Tuning a nanobody against an MraZ domain-containing protein

The target, an MraZ domain-containing protein from Phycisphaerae, poses a problem of mixed chemistry. Its site places greasy leucine and valine side chains among lysines, arginines and glutamates, so a binder must cover nonpolar surface without stranding charges or backbone groups that need partners. All structures and binding outcomes here are computational estimates, and none has been measured.

Target sequence: MKFFGEVANQPVDPKGRLTIPKQFRAGLEEESQIFLHKYQLEVLRLVPFSTLKKEAKKYKKRAKARHLAREEFFRTFTPVTLDSQGRLLIPGVLRESYVSGDKVFVSGLGDYIKLYFNTSVEEIPDGKEHLDQIDSSA

Starting nanobody: QVKLEESGGGLVQAGGSLRLSCAASGRTFDIQEMGWFRQTPGKERELVAAIYWIDGDTHYADSVKGRFTISRDNAKSTVYLQMNSLKPEDTAVYYCAALLYSSPYIYWGPGTQVTVSS

Here is the predicted structure of the unmutated complex.
């Protein structure tokens, strides 16, 4: 587990480039690929490949038992890259859908990062909600 | 893609109740999550309530907890927002929103006005 801590008010520029907090960059740079994940209406996750592999195994077991297509799971992930300045471009439609202001709340949850785009949230969301096992439940 | 259509908005006195509905049509089998946002002039829209389609799990903005209830009817591909104990600060345009598994878009309804008078 690599990602710990919370950082309010991370800037997003008009082109959709999010400055990743310095404390999270090393953990992301160690990975061969990183992904943006459509998690909730106000939340994207930033998911390293090692975490995606674990979650895909858990989802495969649930999908087999429930006869669900694995395409649904993988369609929620979009590959992204971290540039030399520690910035991440939020691509096209995700940017248009999620980026409503110029600030993002960033929360490390061990194996992945949550990006909160809801500008109406005045305080840090409850950490217990971050431990919700939505990805492991069917 | 999906098309969303809200209904049930209007004028109500403080302390009163309204029930909003949002019917989805199109690729409704692909719905991941549906919810309600609201927006007042000059402010960014804010999440009010949301419901995961697969298991019915819900979450709410702190400002509406205990007063508003989101629910769904899977057969009709419809979500509802029961708004009780309404306050003047609940006055806003309420938008239905949907997240689909296979689409990168968030889909929005045209919005319905809720006005709470003192």
């Amino acid at each position: 587990m690599k990602f710990f801590g919370e950082v309010a008010n991370q800037p997003v520029d008009p082109k959709g480039r999010l400055t990743i907090p310095k404390q999270f960059r090393a953990g992301l740079e160690e990975e061969s690929q990183i992904f943006l994940h459509k998690y909730q209406l106000e939340v994207l996750r930033l998911v390293p490949f090692s975490t995606l592999k674990k979650e895909a195994k858990k989802y495969k077991k649930r999908a087999k038992a429930r006869h669900l297509a694995r395409e649904e799971f993988f369609r929620t992930f979009t590959p992204v890259t971290l540039d030399s300045q520690g910035r991440l471009l939020i691509p096209g439609v995700l940017r248009e859908s999620y980026v409503s202001g110029d600030k993002v709340f960033v929360s490390g949850l061990g194996d992945y990062i949550k990006l909160y785009f809801n500008t109406s949230v005045e305080e840090i969301p409850d950490g217990k909600e971050h431990l919700d096992q939505i990805d492991s439940s069917a | 893609q999906v098309k969303l259509e809200e209904s049930g908005g209007g004028l109500v006195q403080a302390g009163g109740s309204l029930r909003l509905s949002c019917a989805a049509s199109g690729r409704t089998f692909d719905i991941q999550e549906m919810g309600w946002f609201r927006q007042t002039p000059g402010k960014e829209r804010e999440l009010v309530a949301a419901i995961y389609w697969i298991d019915g799990d819900t979450h709410y903005a702190d400002s509406v907890k205990g007063r508003f209830t989101i629910s769904r009817d899977n057969a009709k591909s419809t979500v509802y927002l029961q708004m009780n104990s309404l306050k003047p600060e609940d006055t806003a345009v309420y938008y239905c929103a949907a997240l689909l598994y296979s689409s990168p878009y968030i889909y929005w309804g045209p919005g319905t006005q809720v006005t709470v008078s003192s």

Residues are numbered sequentially along each chain, not by an antibody convention, and belong to the nanobody unless marked as the target's. Each variant is built on, and compared with, the current lead, meaning the best design so far.

Variant 1. I54V+Y101Q+P104Y ranks far lower than the starting design. In CDR3, Y101 packs against target E72 and hydrogen bonds through its backbone to target K38, while P104 rests on target V93. I54, in CDR2, only grazes target L68. The variant has no reliable pose. Losing the aromatic ring or proline's rigidity could be responsible, but the mutations cannot be separated.

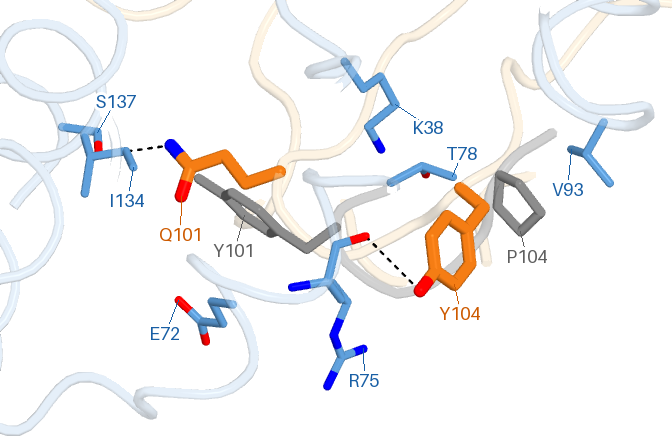
Y101Q and P104Y near target K38, E72 and V93, with old side chains in gray, new ones in orange and target residues in blue. Only one of the repeated predictions is pictured each time, with dashes for its possible hydrogen bonds; the description keeps to bonds found in a majority of the models.

Variant 2. S103A, in CDR3, is predicted to bind worse, and its placement becomes uncertain. S103 bonds to target K38 through its backbone, which alanine could also do, so that contact does not explain the loss. The hydroxyl may help shape the loop.

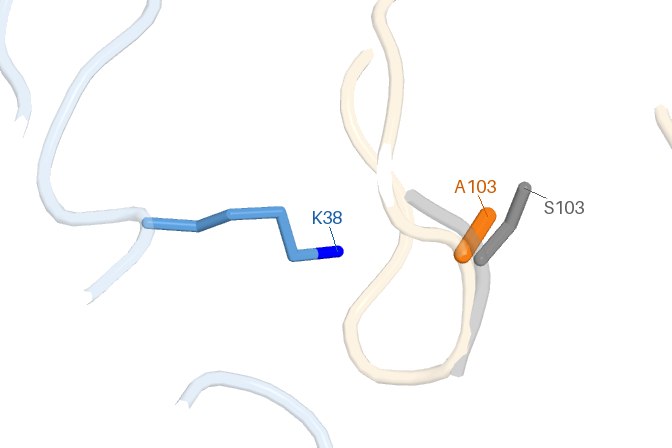
S103A laid onto the earlier pose, beside target K38.

Variant 3. I54L+S102R+Y105W is level with the current lead by the score. The pose shifts, L54 packs on target L68, and W105 in CDR3 extends tyrosine's contact with target V93 to target E96. Like the serine it replaces, R102 lies against target R75, and it adds a salt bridge to target E72. Repulsion between the arginines may offset the gains. The starting design stays.

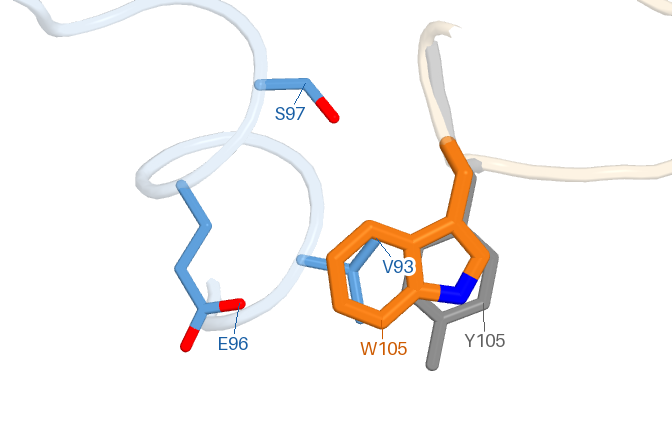
Y105W with target V93, E96 and S97.

Variant 4. A97M is expected to hurt badly, leaving no dependable pose. A97, at the base of CDR3, packs on target L41. Methionine is hydrophobic too, but much longer, so this single mutation suggests there is little spare room.

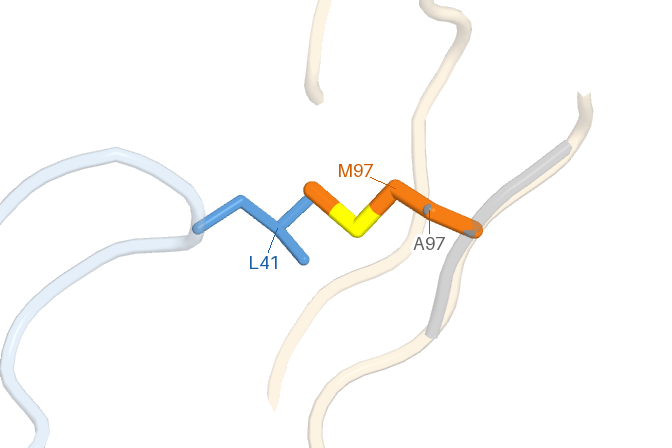
A97M overlaid on the earlier pose, next to target L41.

Variant 5. E33R+M34W+I106A underperforms severely in silico. E33, in CDR1, packs on target Q40 and L41 and bonds to the latter's backbone, while M34 scarcely reaches that leucine. I106, in CDR3, lies against target L41, S97 and Y98. Charge reversal, added bulk and lost packing all converge on one leucine, and with no trustworthy pose, none can be singled out.

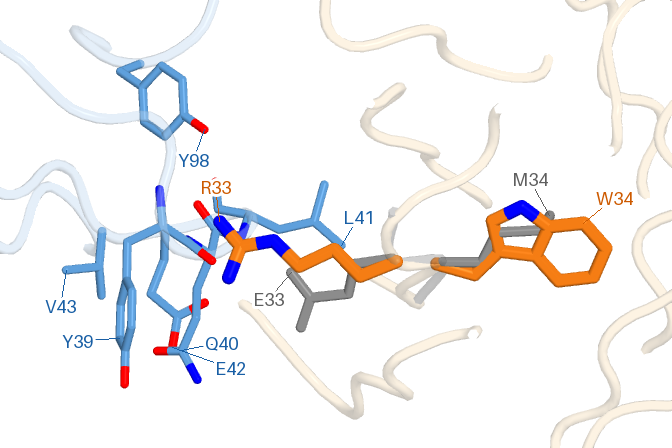
E33R and M34W placed on the earlier pose, near target Q40, L41 and E42.

Variant 6. S102P+S103R is far inferior by the score and cannot be placed with confidence. The two serines contact target R75 and K38, respectively. Proline may distort CDR3, or the new arginine may be repelled by these positive neighbors.

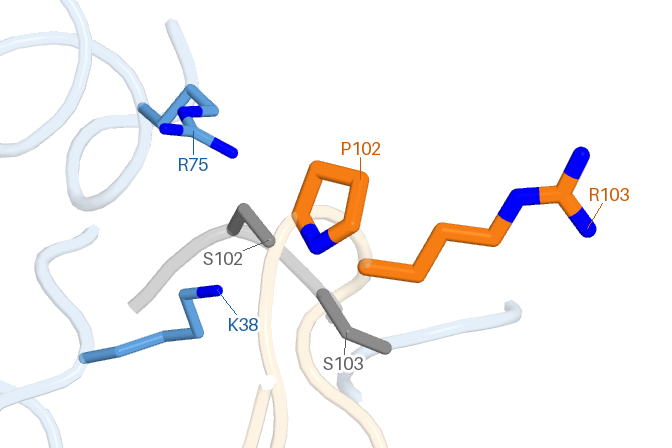
S102P and S103R with target K38 and R75.

Variant 7. F29D+Y105G ranks higher and becomes the current lead. Position 29, in CDR1, makes no steady target contact before or after. Y105 packs on target V93, whereas glycine only brushes target V93 and S97. Contacts appear in CDR2, however: Y52 bonds to the backbone of target Y39, I54 packs on target L68, and H59 on target Q40. Removing the ring may let the nanobody settle differently, though F29D could also contribute.

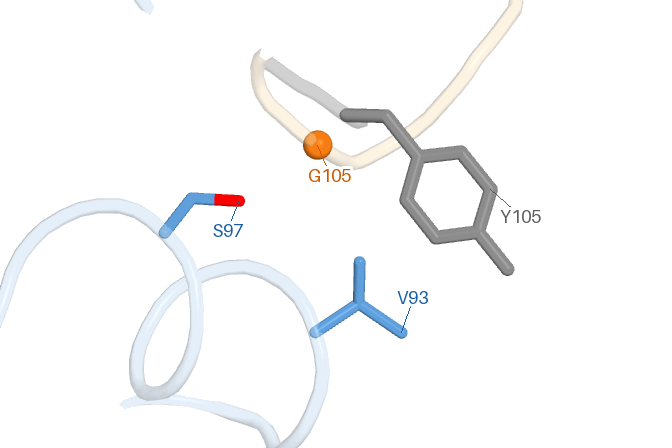
Y105G beside target V93 and S97.

Variant 8. G35P+I106V is predicted to bind much worse than the new lead, with no clear pose. G35, at the end of CDR1, lightly touches target L41. Valine trims the I106 side chain only a little, whereas proline removes a backbone hydrogen bond donor and restricts the chain. G35P is thus the likelier cause, though it is not tested alone.

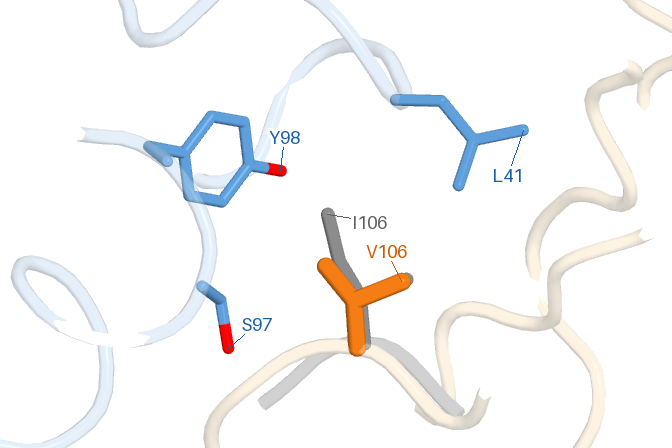
I106V set on the earlier pose, with target L41, S97 and Y98.

Variant 9. A97F+L99M+L100R falls far down the ranking and yields no credible pose. In CDR3, A97 and L99 both pack on target L41, L99 also covers target K38 and Q40, and the L100 backbone bonds to that lysine. Phenylalanine may crowd position 97, as methionine seems to, and arginine brings positive charge near the lysine.

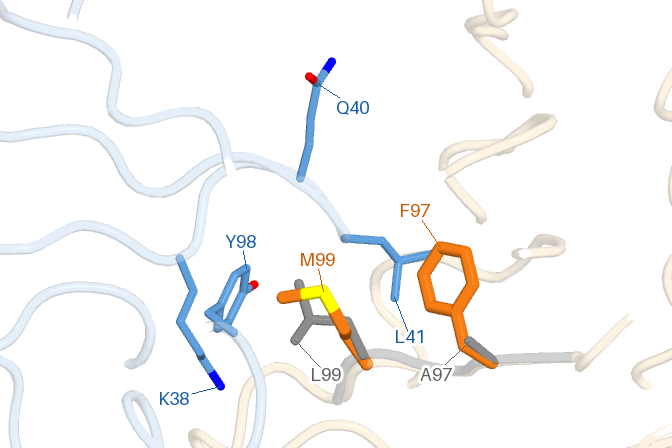
L99M and A97F superposed on the earlier pose, among target K38, Q40, L41 and Y98.

Variant 10. L99F+L100Q+Y101W is expected to hurt greatly, and its pose is unresolved. These positions all meet target K38 in the current lead, where Y101 also packs on target E72 and T76. Larger rings might displace the backbone that bonds to the lysine, although L100Q may share the blame.

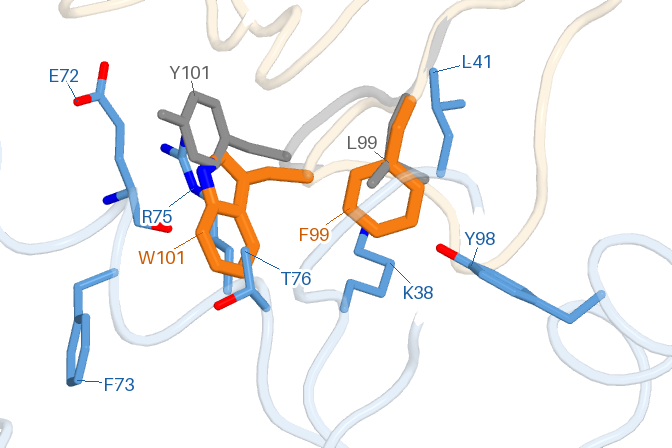
Y101W and L99F laid onto the earlier pose, near target K38, L41, E72 and T76.

Variant 11. A50K+L99F+I106R underperforms by a wide margin in silico, without a settled pose. A50, in CDR2, just reaches target L41, against which L99 and I106 pack. Surrounding a hydrophobic side chain with two long, charged ones and a larger ring is plausibly costly.

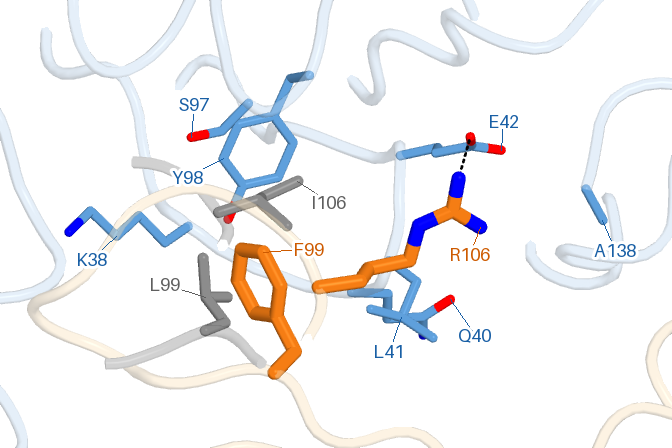
L99F and I106R around target K38, Q40, L41 and Y98.

Variant 12. Y101D+G105S ranks much lower, and no pose is convincing. Aspartate replaces the ring that lies on target E72 and T76 with a charge that could repel the glutamate. Serine adds a side chain where glycine skims target V93 and S97. Either change could matter.

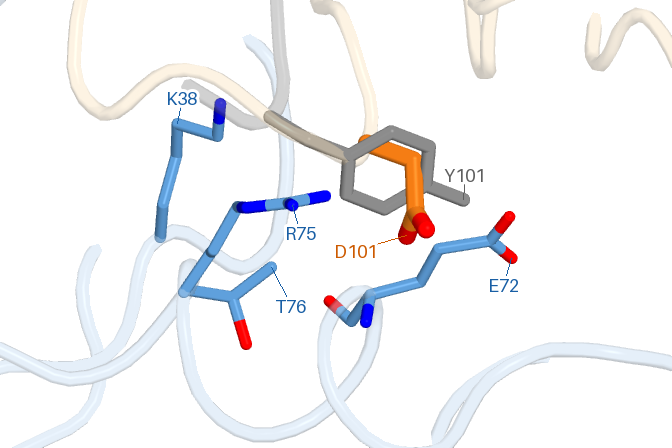
Y101D with target K38, E72, R75 and T76.

Variant 13. Q32E+I106T is predicted to bind far worse, and the model cannot place it reliably. Q32, in CDR1, hydrogen bonds to the backbone of target K38. If its amide acts as the donor, glutamate cannot stand in. Threonine, meanwhile, offers less nonpolar surface than I106 to target L41, S97 and Y98.

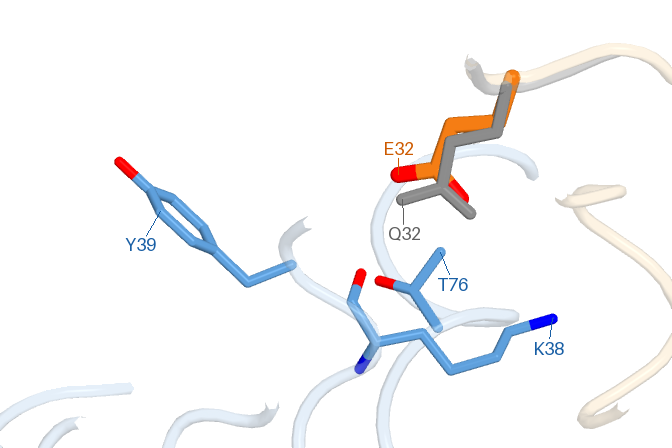
Q32E overlaid on the earlier pose, near target K38, Y39 and T76.

Variant 14. Y52N outperforms the current lead in silico and replaces it. Y52 packs on target Q40 and hydrogen bonds both to it and to the backbone of target Y39, whereas asparagine makes no steady contact. The gain belongs to this mutation alone, yet the contacts do not explain it. Perhaps the smaller residue lets its neighbors fit more comfortably.

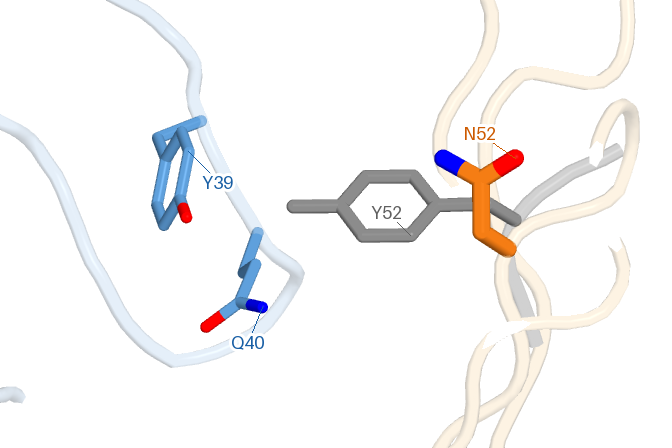
Y52N beside target Y39 and Q40.

Variant 15. E33N+S102W is markedly inferior by the score and lacks a firm pose. E33 lies near the like charge of target E42, but also packs on target Q40 and L41 and bonds to the latter's backbone. The shorter asparagine might ease the repulsion at the cost of those contacts. Tryptophan adds bulk where S102 only grazes target R75.

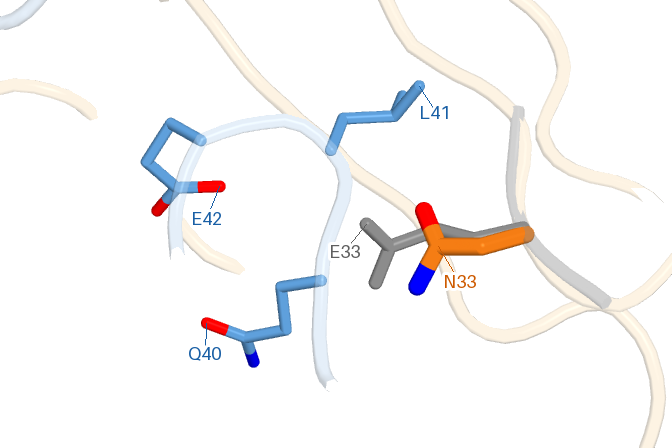
E33N placed on the earlier pose, with target Q40, L41 and E42.

Variant 16. S102W+I106M is expected to hurt. W102 goes well beyond serine's light touch, packing on target E71, E72 and R75 and bonding to that arginine through its backbone. M106 keeps the isoleucine's contacts. Elsewhere, L99 leaves target L41, Y101 loses its bond to target K38, and H59 trades a bond to target Q40 for packing on target E42. Local gains seem to come at the center's expense. Since W102 permits a pose here, E33N looks more suspect in variant 15.

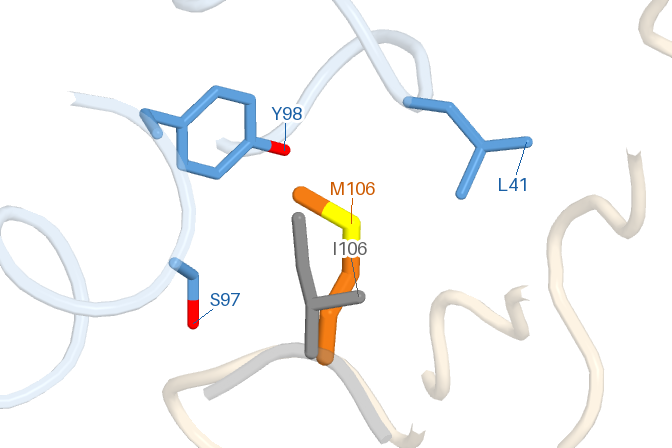
I106M against target L41, S97 and Y98.

Variant 17. D30S+I31L+I106T is superior by the score, and all three mutations are kept. In CDR1, position 30 goes from no steady contact to brushing target E72, and position 31 stays off the target. T106 gives up isoleucine's packing but keeps the backbone bond to target S97, while Y101 loses its bond to target K38. Removing a negative charge near the glutamate may help, but no mutation is isolated. Tolerance of I106T here points toward Q32E as the problem in variant 13, although the backgrounds differ.

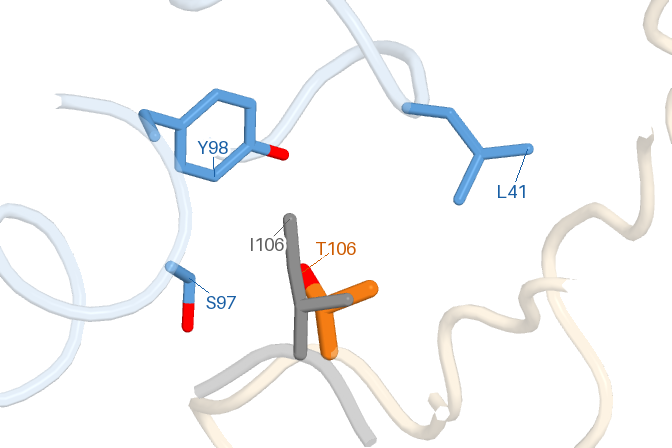
I106T with target L41, S97 and Y98.

Variant 17 is the best design overall. It carries F29D+D30S+I31L+Y52N+Y105G+I106T, has a confidently modelled interface, and is predicted to bind far better than the start.

Final nanobody: QVKLEESGGGLVQAGGSLRLSCAASGRTDSLQEMGWFRQTPGKERELVAAINWIDGDTHYADSVKGRFTISRDNAKSTVYLQMNSLKPEDTAVYYCAALLYSSPGTYWGPGTQVTVSS

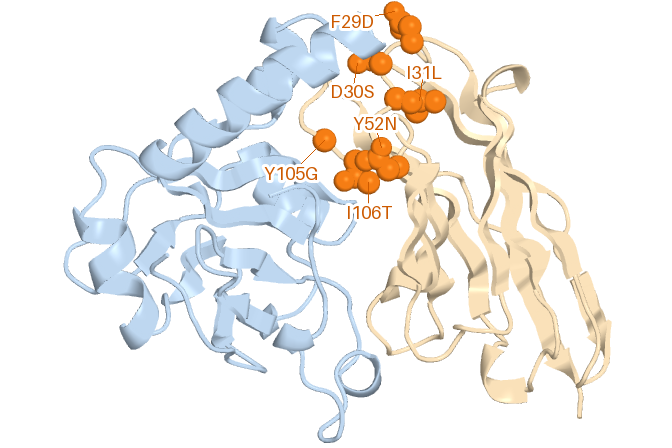
The final complex, with the target in pale blue, the nanobody in pale orange and side chains that differ from the start as orange spheres.

For this target, the predictions favor a close fit around target K38, Q40 and L41. Target L41 is covered by a small A97, an aliphatic L99, the framework's aromatic F37, and E33, which also bonds to its backbone. Target K38 takes hydrogen bonds from the backbones of L100 and S103, and its own backbone pairs with the neutral amide of Q32. Around this center, the best model keeps the Y101 ring on target E72 and T76, P104 on target V93, H59 on target Q40 and E42, and L47 on target E42 and N118.

Smaller residues are favored at position 52 and, with less certainty, at 105 and 106, where the backbone bond to target S97 persists without isoleucine's packing. The predictions argue against enlarging A97 or replacing S103 with alanine. On the weaker evidence of combined mutations, they also discourage changing Q32, E33, L99 or Y101, putting proline at 35 or 102, and adding positive charge near target K38 or L41. Extra contacts at the rim do not by themselves earn a higher rank.